# An antibody Fv against a DUF2442 domain-containing protein

The antibody covered a stretch of β-strands on its target, a bacterial DUF2442 domain-containing protein. This surface mixed aromatic and aliphatic side chains with a histidine and arginines, beside a helical segment bearing a glutamate and another arginine.

Target sequence: MATATFEVKTYEIKIARELNASSDGTKLKFPAYILCRGEGYHVVVYVLDDTSPVPANTFIPERKRGTIFVPRWQFEWFVDLLRNETPVYCYLNNDAPNWNALYTGQEPVGEHEL

Starting heavy and light chains: VH: QVQLQESGPGLVKPSETLSLTCTVSGFSIIDWYWHWVRQAPGKGLEWLGVIYDFSIKDYNTPFTSRLTISVDTSKNQFSLKLSSVTAADTAVYYCAREGDLIFDHWGQGTLVTVSS VL: EIVLTQSPDFQSVTPKEKVTITCRASQSVRKYLHWYQQKPDQSPKLLIKHATTLESGIPSRFSGSGSGTDFTLTINSLEAEDAATYYCQQLYEYPVTFGQGTKLEIK

In silico complex, binder last:
Amino acid sequence: MATATFEVKTYEIKIARELNASSDGTKLKFPAYILCRGEGYHVVVYVLDDTSPVPANTFIPERKRGTIFVPRWQFEWFVDLLRNETPVYCYLNNDAPNWNALYTGQEPVGEHEL
Amino acid sequence: QVQLQESGPGLVKPSETLSLTCTVSGFSIIDWYWHWVRQAPGKGLEWLGVIYDFSIKDYNTPFTSRLTISVDTSKNQFSLKLSSVTAADTAVYYCAREGDLIFDHWGQGTLVTVSS
Amino acid sequence: EIVLTQSPDFQSVTPKEKVTITCRASQSVRKYLHWYQQKPDQSPKLLIKHATTLESGIPSRFSGSGSGTDFTLTINSLEAEDAATYYCQQLYEYPVTFGQGTKLEIK
Repeated sequence: MATATFEVKTYEIKIARELNASSDGTKLKFPAYILCRGEGYHVVVYVLDDTSPVPANTFIPERKRGTIFVPRWQFEWFVDLLRNETPVYCYLNNDAPNWNALYTGQEPVGEHEL
Repeated sequence: QVQLQESGPGLVKPSETLSLTCTVSGFSIIDWYWHWVRQAPGKGLEWLGVIYDFSIKDYNTPFTSRLTISVDTSKNQFSLKLSSVTAADTAVYYCAREGDLIFDHWGQGTLVTVSS
Repeated sequence: EIVLTQSPDFQSVTPKEKVTITCRASQSVRKYLHWYQQKPDQSPKLLIKHATTLESGIPSRFSGSGSGTDFTLTINSLEAEDAATYYCQQLYEYPVTFGQGTKLEIK
């Protein structure tokens, strides 16, 4: 069982009419991704349109790489977290990759203005 | 099926920038690991670097100051630029795709000669 | 950086004989060690993936063994077309590294 937690230090968002990827041999079309990096790890949050099948999340420990596949309605949740919270952490799990997540610690209310 | 093809000038003058493009067909470039490897005449194989997950790069230590790997998703291509070349950079240059921690596809290679 | 050391550097071999080439990694690469054959003016050709798995289309006289740090490529009955340079390669971690190569020639 391999798990990792890292603090997200940078993120990148790309939004387009159509992006393409291959996951597990399945070709995907999607309107956006979020790439989160920190501590030598990264996670790609793939934002799927409503018609796409949902691939399984992954964690590849050898590459310090995770994936999170989310429906389009969760996109703003991830963006809002990254824009408005600090610190943001990423949890990755090889045996239960559907637990892959971005999360915060315990944050005092009103501390985000810094 | 995935196919990789290197292209670019076969002759580059010393101190100039070596520039190569790998054209990927049969699959999308966006979510794979795309490598450059070279082999000087009569020598072994030398890894240069990788680009993956849109913008993540890792360069072999001797090349970190001279090497740029980039991707053009609209053309399904990724590129190599190696600045300030010398005769020691004369080599056959290969592009390669990584899947499942193995190079599962290689280009056929292109010779680049650095000469006055 | 994981250093791969092959042995021997060069071997002249009689057809039909068994050939053994070794690759030692400076630290564990688990199973992520691959073997390539390269003939003059050609790109490397994958023979063995993940230490032991024969690539499709490769003759059964080729086999790989080992895990961790010590790996072996075996050619059980050498044929004339097997004259080439052989490389081990690890992709367990970056930087990707190759062995220095083993050149086989036919006597």

Numbering is sequential along each chain. Every structure here, and every gain, loss or tie, was estimated by computation rather than measured.

At the start, heavy CDR1 and CDR2 lay against the strands, while heavy CDR3 and the light chain gathered around target E62 and R63. Each design was made from the running best, initially this starting antibody, and compared with it.

## Heavy I30->L/S55->A and light Y94->W

Heavy I30 rested on target N20, while heavy S55 and light Y94 hydrogen-bonded to target E12 and R63, respectively. With these mutations, affinity was predicted to fall sharply. No reliable binding arrangement emerged, so the loss could not be assigned to any one change.

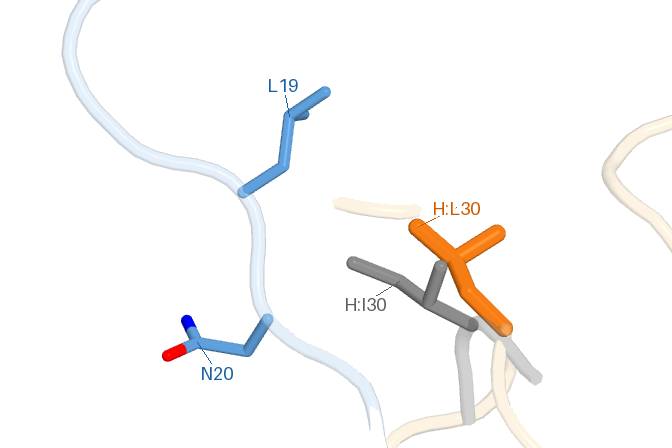
Heavy I30->L laid onto the earlier pose near target L19 and N20, with the old side chain gray, the new orange and the target blue. Here and below, any dashes link polar atoms that lie close in one sampled model; the description keeps to bonds found in a majority of the models.

## Heavy I30->Q/D31->L/E98->Q

Heavy I30 touched target N20, heavy D31 grazed target Y46 and R65, and heavy E98 formed a salt bridge with target R63. This variant was expected to bind far less tightly than the running best. It could not be placed with confidence. Neutralizing heavy E98 was a plausible cause, though never tested alone.

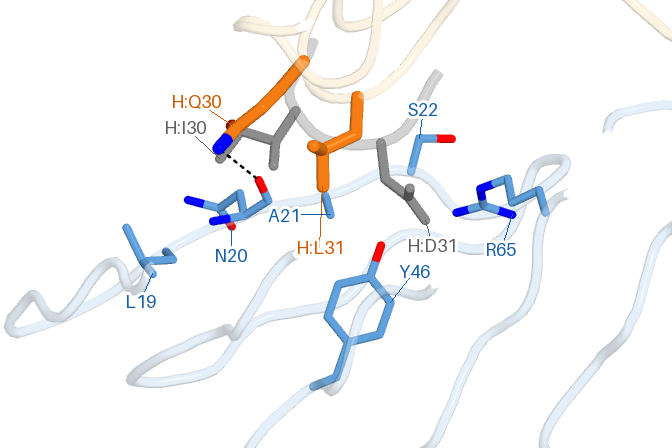
Heavy I30->Q/D31->L near target N20, Y46 and R65.

## Heavy D31->F

Heavy D31 made only glancing contact with target Y46 and R65. The predicted effect of phenylalanine was favorable, and this design became the running best. The ring settled against target A21, S22, S23, L28, Y46 and F69, probably burying a largely nonpolar patch that a short, charged aspartate suited poorly.

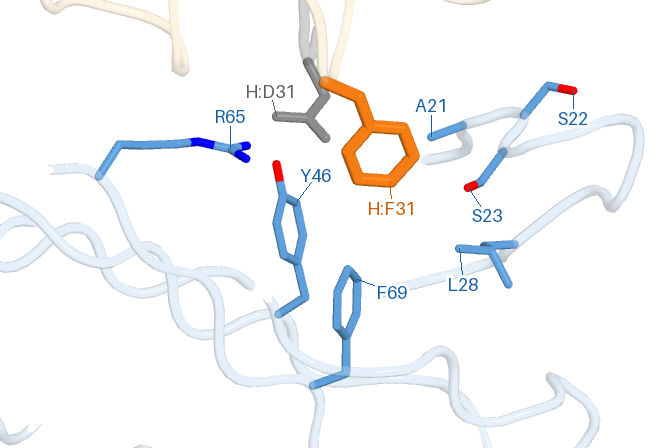
Heavy D31->F among target A21, L28, Y46 and F69.

## Heavy W32->N/S55->E and light Y92->D

Heavy W32 had no lasting target contact, and heavy S55 hydrogen-bonded to target E12. Light Y92 lay against target E62, its backbone bonding to target R63. With these mutations, modelled affinity fell.

Heavy E55 gained a salt bridge to target K14 and a hydrogen bond to target Y33. However, target E62 lost both the tyrosine's packing and its salt bridge with light R30. Repulsion by light D92 may have contributed, as may losing the tryptophan's support within the antibody.

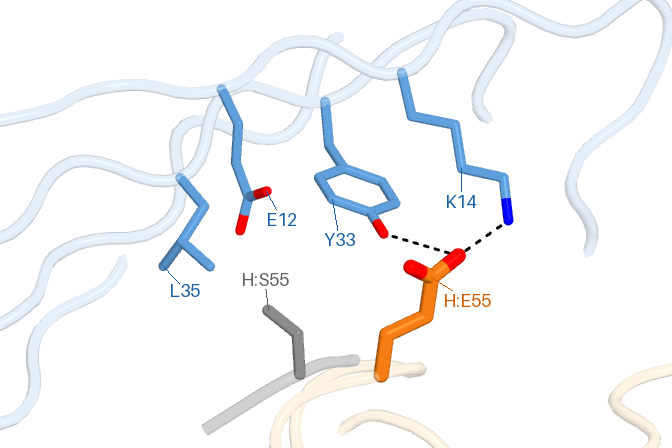
Heavy S55->E near target E12, K14 and Y33.

## Heavy S55->G and light Y92->E

Heavy S55 bonded to target E12, and light Y92 engaged target E62 and R63. The variant was predicted to bind much less tightly, and no dependable pose was found. Glycine may have loosened the heavy loop, or the new glutamate may have repelled target E62.

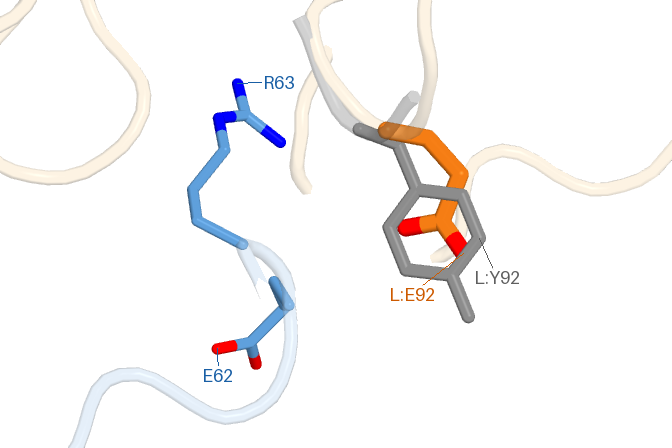
Light Y92->E beside target E62 and R63.

## Heavy L101->V

Heavy L101, in CDR3, leaned on target E62 and R63. The computed effect of valine was detrimental. It only brushed target R63, suggesting that leucine's extra reach mattered. Even charged side chains have nonpolar stems against which a hydrophobic residue can pack.

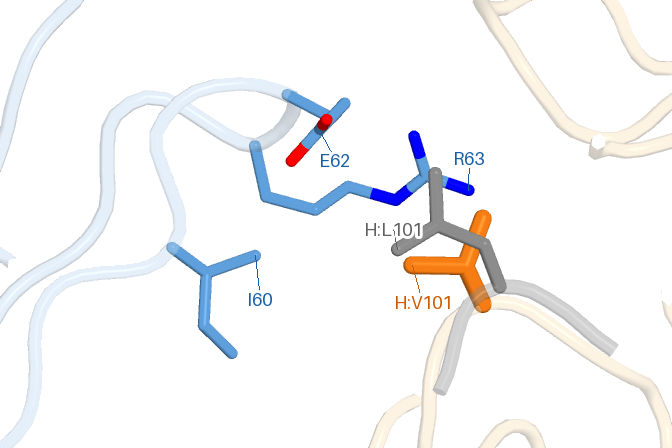
Heavy L101->V near target I60, E62 and R63.

## Light L91->I

Light L91, in CDR3, hydrogen-bonded to target R63 through its backbone. With isoleucine, affinity was predicted to hold about steady, and the running best stayed. The bond persisted, presumably because a main-chain contact depends little on which similar side chain is attached.

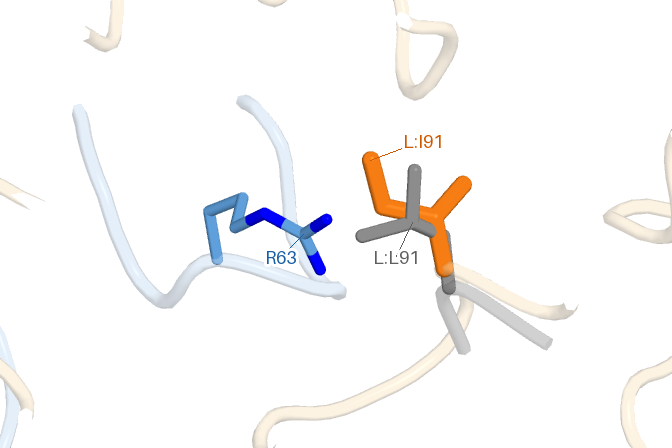
Light L91->I beside target R63.

## Heavy S28->K/Y52->F and light Y92->M

Heavy S28 touched target A21, heavy Y52 met target H42, and light Y92 engaged target E62 and R63. This variant was expected to bind far more weakly than the running best. Without a trustworthy pose, contacts could not explain why.

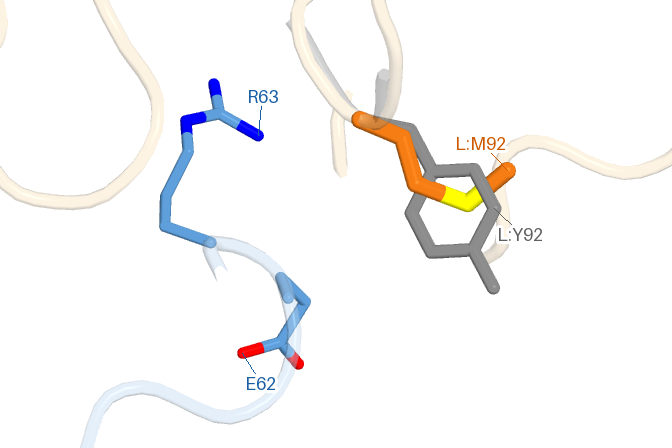
Light Y92->M laid onto the earlier pose beside target E62 and R63.

## Heavy I30->M

Heavy I30 now sat against target A21, F30 and Y46. The predicted effect of methionine was detrimental. It packed against target L19, N20 and F30 and made a backbone hydrogen bond to target Y46. These contacts did not clearly explain the loss, although a flexible methionine may cost more to hold still than a branched isoleucine.

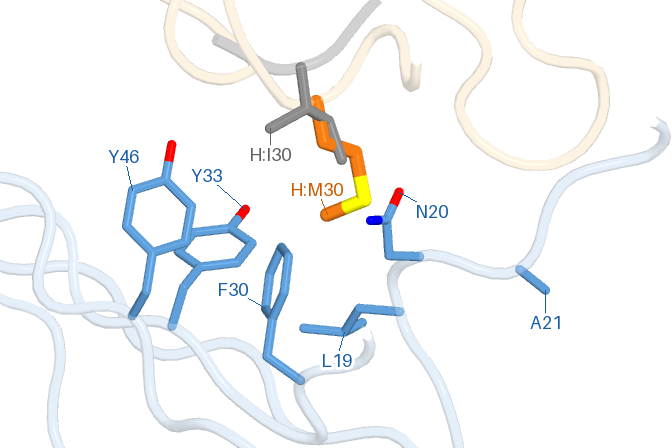
Heavy I30->M among target L19, N20, F30 and Y46.

## Heavy F54->Y

Heavy F54, in CDR2, nestled against target Y33 and Y46. With tyrosine there, computed affinity fell. The ring kept target Y33 but exchanged target Y46 for K14. The added hydroxyl probably favored more polar surroundings, drawing the ring away from its aromatic neighbor.

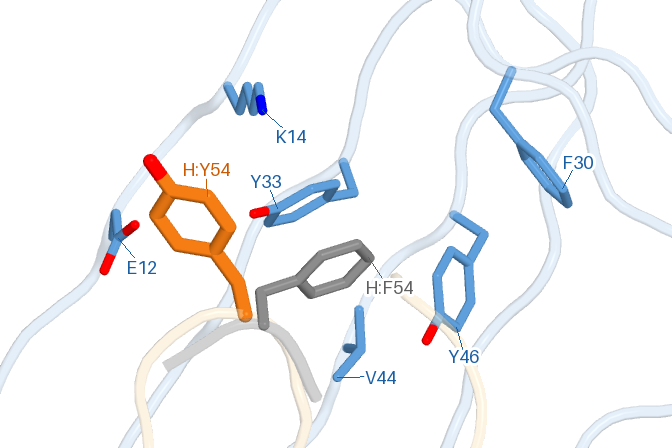
Heavy F54->Y near target K14, Y33 and Y46.

## Heavy Y52->S

Heavy Y52 rested on target H42. Taken alone, the serine variant was predicted to bind about as tightly as the running best, and it was not carried forward. Serine made no persistent target contact, which suggested that the ring had contributed little.

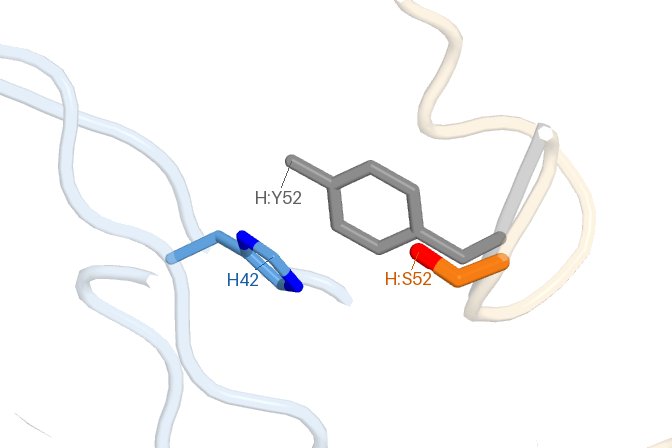
Heavy Y52->S near target H42.

## Heavy F31->I/I56->Q

Heavy F31 covered the patch around target L28, Y46 and F69, while heavy I56 touched target L35, R37 and H42. The pair's predicted effect was favorable, making this the running best.

Heavy I31 met target F30, Y46 and F69, and heavy Q56 kept only target R37. New backbone hydrogen bonds joined heavy G26 and F27 to target D24, and heavy I30 to target Y46. A repositioned CDR1 may explain the gain, but neither mutation could be credited alone.

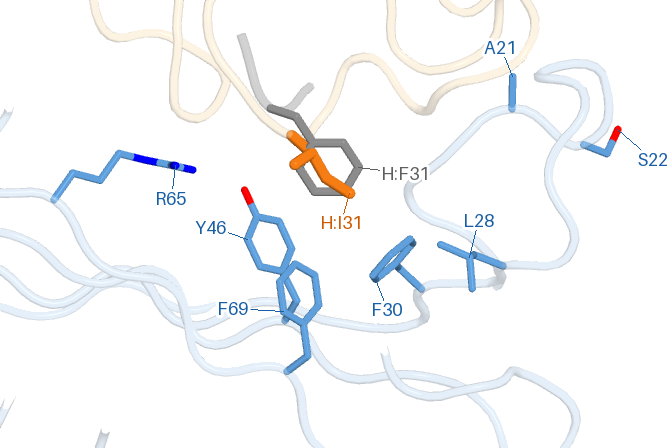
Heavy F31->I among target L28, F30, Y46 and F69.

## Heavy I31->F and light L91->T/Y92->L

Heavy I31 touched target F30, Y46 and F69. Both light residues bonded through their backbones to target R63, and light Y92 also lay against target E62. With these mutations, affinity was predicted to fall.

The light-chain contacts survived and heavy F31 reached target L28, but the heavy-chain backbone bonds to target D24 disappeared. Either that or the loss of the light-chain ring could have been responsible.

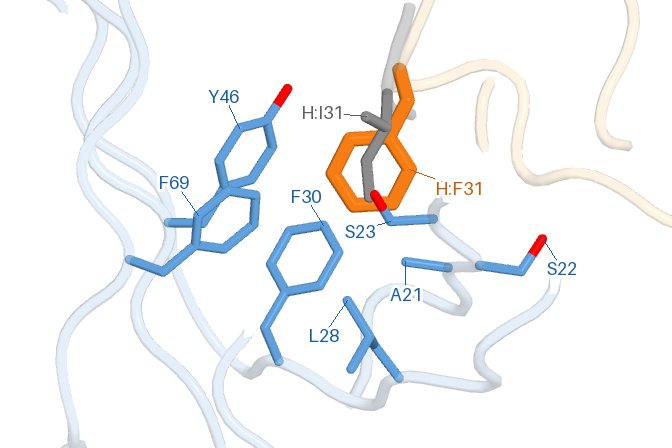
Heavy I31->F among target L28, F30, Y46 and F69.

## Heavy Y33->L/Q56->I and light L91->T

Heavy Y33 lay against target R63 and R65, heavy Q56 touched target R37, and the light L91 backbone bonded to target R63. This variant was predicted to bind more tightly and became the running best.

Heavy L33 and light T91 both stayed in contact with target R63. Heavy I56 spread across target L35, R37 and H42, and heavy S28 gained hydrogen bonds to target D24. Restored nonpolar packing at heavy 56 may have helped, though its share was not isolated.

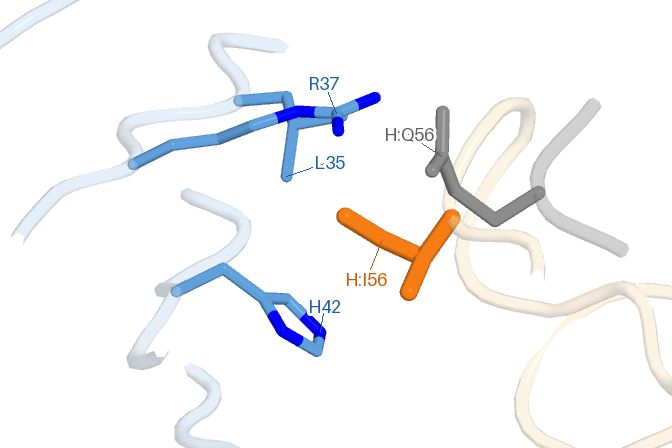
Heavy Q56->I near target L35, R37 and H42.

## Heavy D53->S

Heavy D53 hydrogen-bonded to target H42, touched target V44 and formed a salt bridge with target R65. The computed effect of serine was strongly detrimental. Those contacts gave way to a hydrogen bond with target Y46. Although heavy D58 picked up target R65, a carboxylate placed to engage both the histidine and the arginine appeared hard to replace.

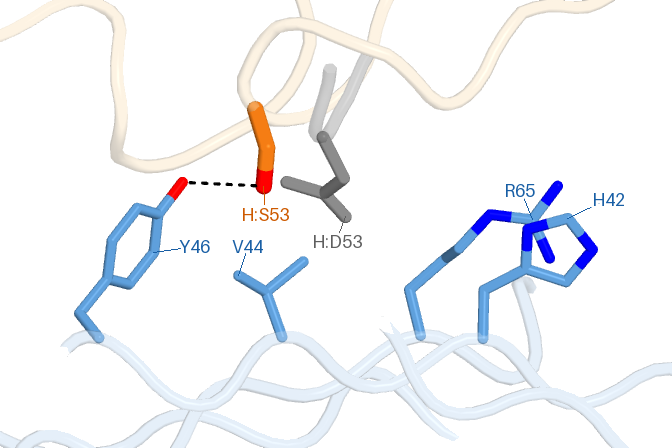
Heavy D53->S among target H42, V44, Y46 and R65.

## Heavy S28->R and light Y32->N/Y94->W

Heavy S28, light Y32 and light Y94 both hydrogen-bonded to and packed against target D24, E62 and R63, respectively. With these mutations, expected affinity fell.

Heavy R28 shifted to target N20 and A21. Light N32 kept its hydrogen bond but lost its packing, whereas light W94 did the reverse. Each tyrosine seemed to do a double job that its replacement only partly covered, but any of the changes could have caused the decline.

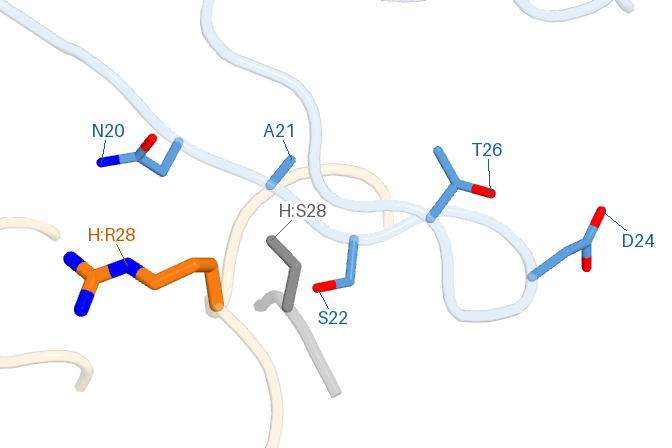
Heavy S28->R near target N20, A21 and D24.

## Heavy I31->F

Heavy I31 now offered only a backbone hydrogen bond to target R65. Taken alone, the phenylalanine variant was predicted to bind more tightly, and it became the running best.

Heavy F31 kept that bond and added packing against target A21, S23, L28, Y46 and F69, probably filling space the isoleucine had left open. The earlier setback involving this mutation therefore likely reflected its companion mutations or the different background.

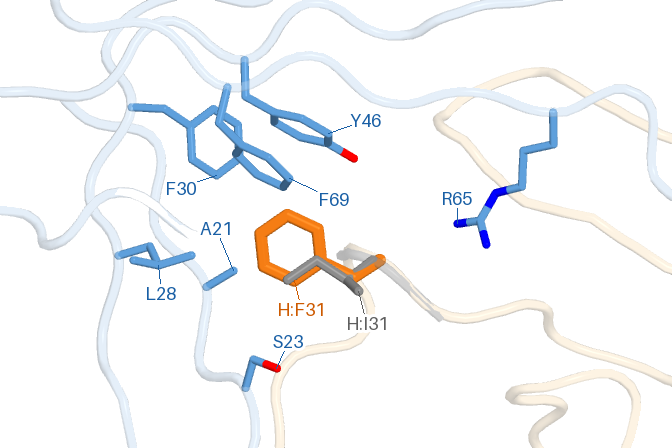
Heavy I31->F among target A21, S23, L28, Y46 and F69.

## Heavy Y52->R and light Y92->P/Y94->D

Heavy Y52 touched target H42 and R65, and both light tyrosines hydrogen-bonded to target R63, Y92 through its backbone. The predicted effect of these mutations was severely detrimental.

Both bonds vanished, light Y32 let go of target E62, and heavy R52 kept only target H42. Proline may have distorted light CDR3, and arginine may have been repelled by target R65, but the effects could not be separated.

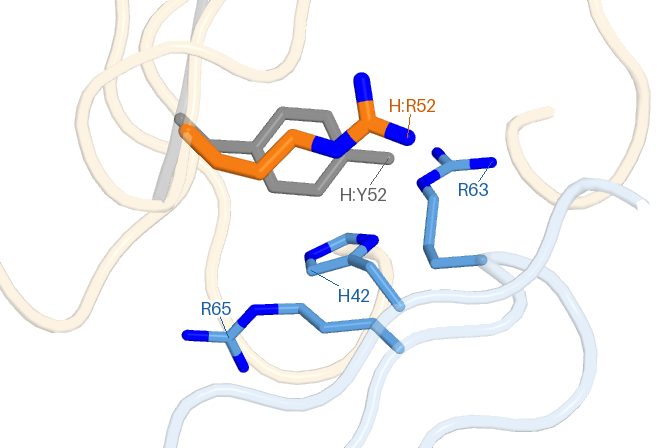
Heavy Y52->R near target H42, R63 and R65.

## What the predictions favored

The best design overall differed from the start by heavy D31->F/Y33->L and light L91->T. It had a confidently modelled interface and was predicted to bind far better than the starting antibody.

Final heavy and light chains: VH: QVQLQESGPGLVKPSETLSLTCTVSGFSIIFWLWHWVRQAPGKGLEWLGVIYDFSIKDYNTPFTSRLTISVDTSKNQFSLKLSSVTAADTAVYYCAREGDLIFDHWGQGTLVTVSS VL: EIVLTQSPDFQSVTPKEKVTITCRASQSVRKYLHWYQQKPDQSPKLLIKHATTLESGIPSRFSGSGSGTDFTLTINSLEAEDAATYYCQQTYEYPVTFGQGTKLEIK

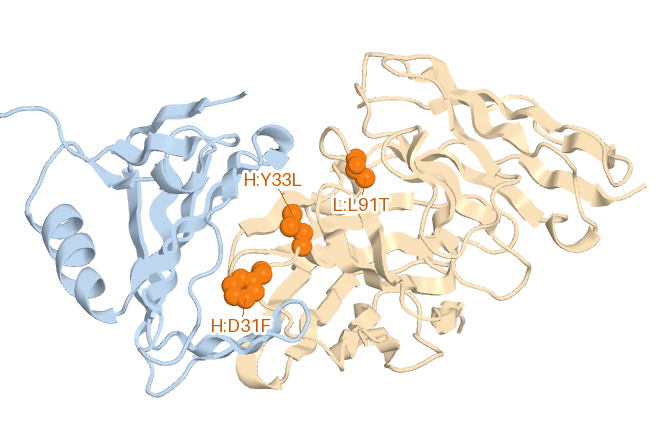
The whole final complex, with the target pale blue, the binder pale orange and side chains that differ from the start as orange spheres.

On the strands, the predictions favored nonpolar packing. Phenylalanine at heavy 31, against target L28, Y46 and F69, had the clearest support, although isoleucine served in one combination. Heavy 30 preferred isoleucine to methionine, and heavy 54 preferred phenylalanine to tyrosine. Amid this packing, heavy 53 called for an aspartate facing target H42 and R65. Evidence for heavy L33 and I56 and light T91 came only from combinations, while heavy 52 tolerated serine and light 91 tolerated isoleucine.

Around target E62 and R63, the predictions favored leucine's reach at heavy 101. The best design also kept complementary charges at light R30 and heavy E98, and tyrosines at light 32, 92 and 94, though none was tested alone. The modelled losses argued against removing the carboxylate at heavy 53 or shortening heavy 101 and, less certainly, against neutralizing heavy 98 or placing an acid or proline at light 92.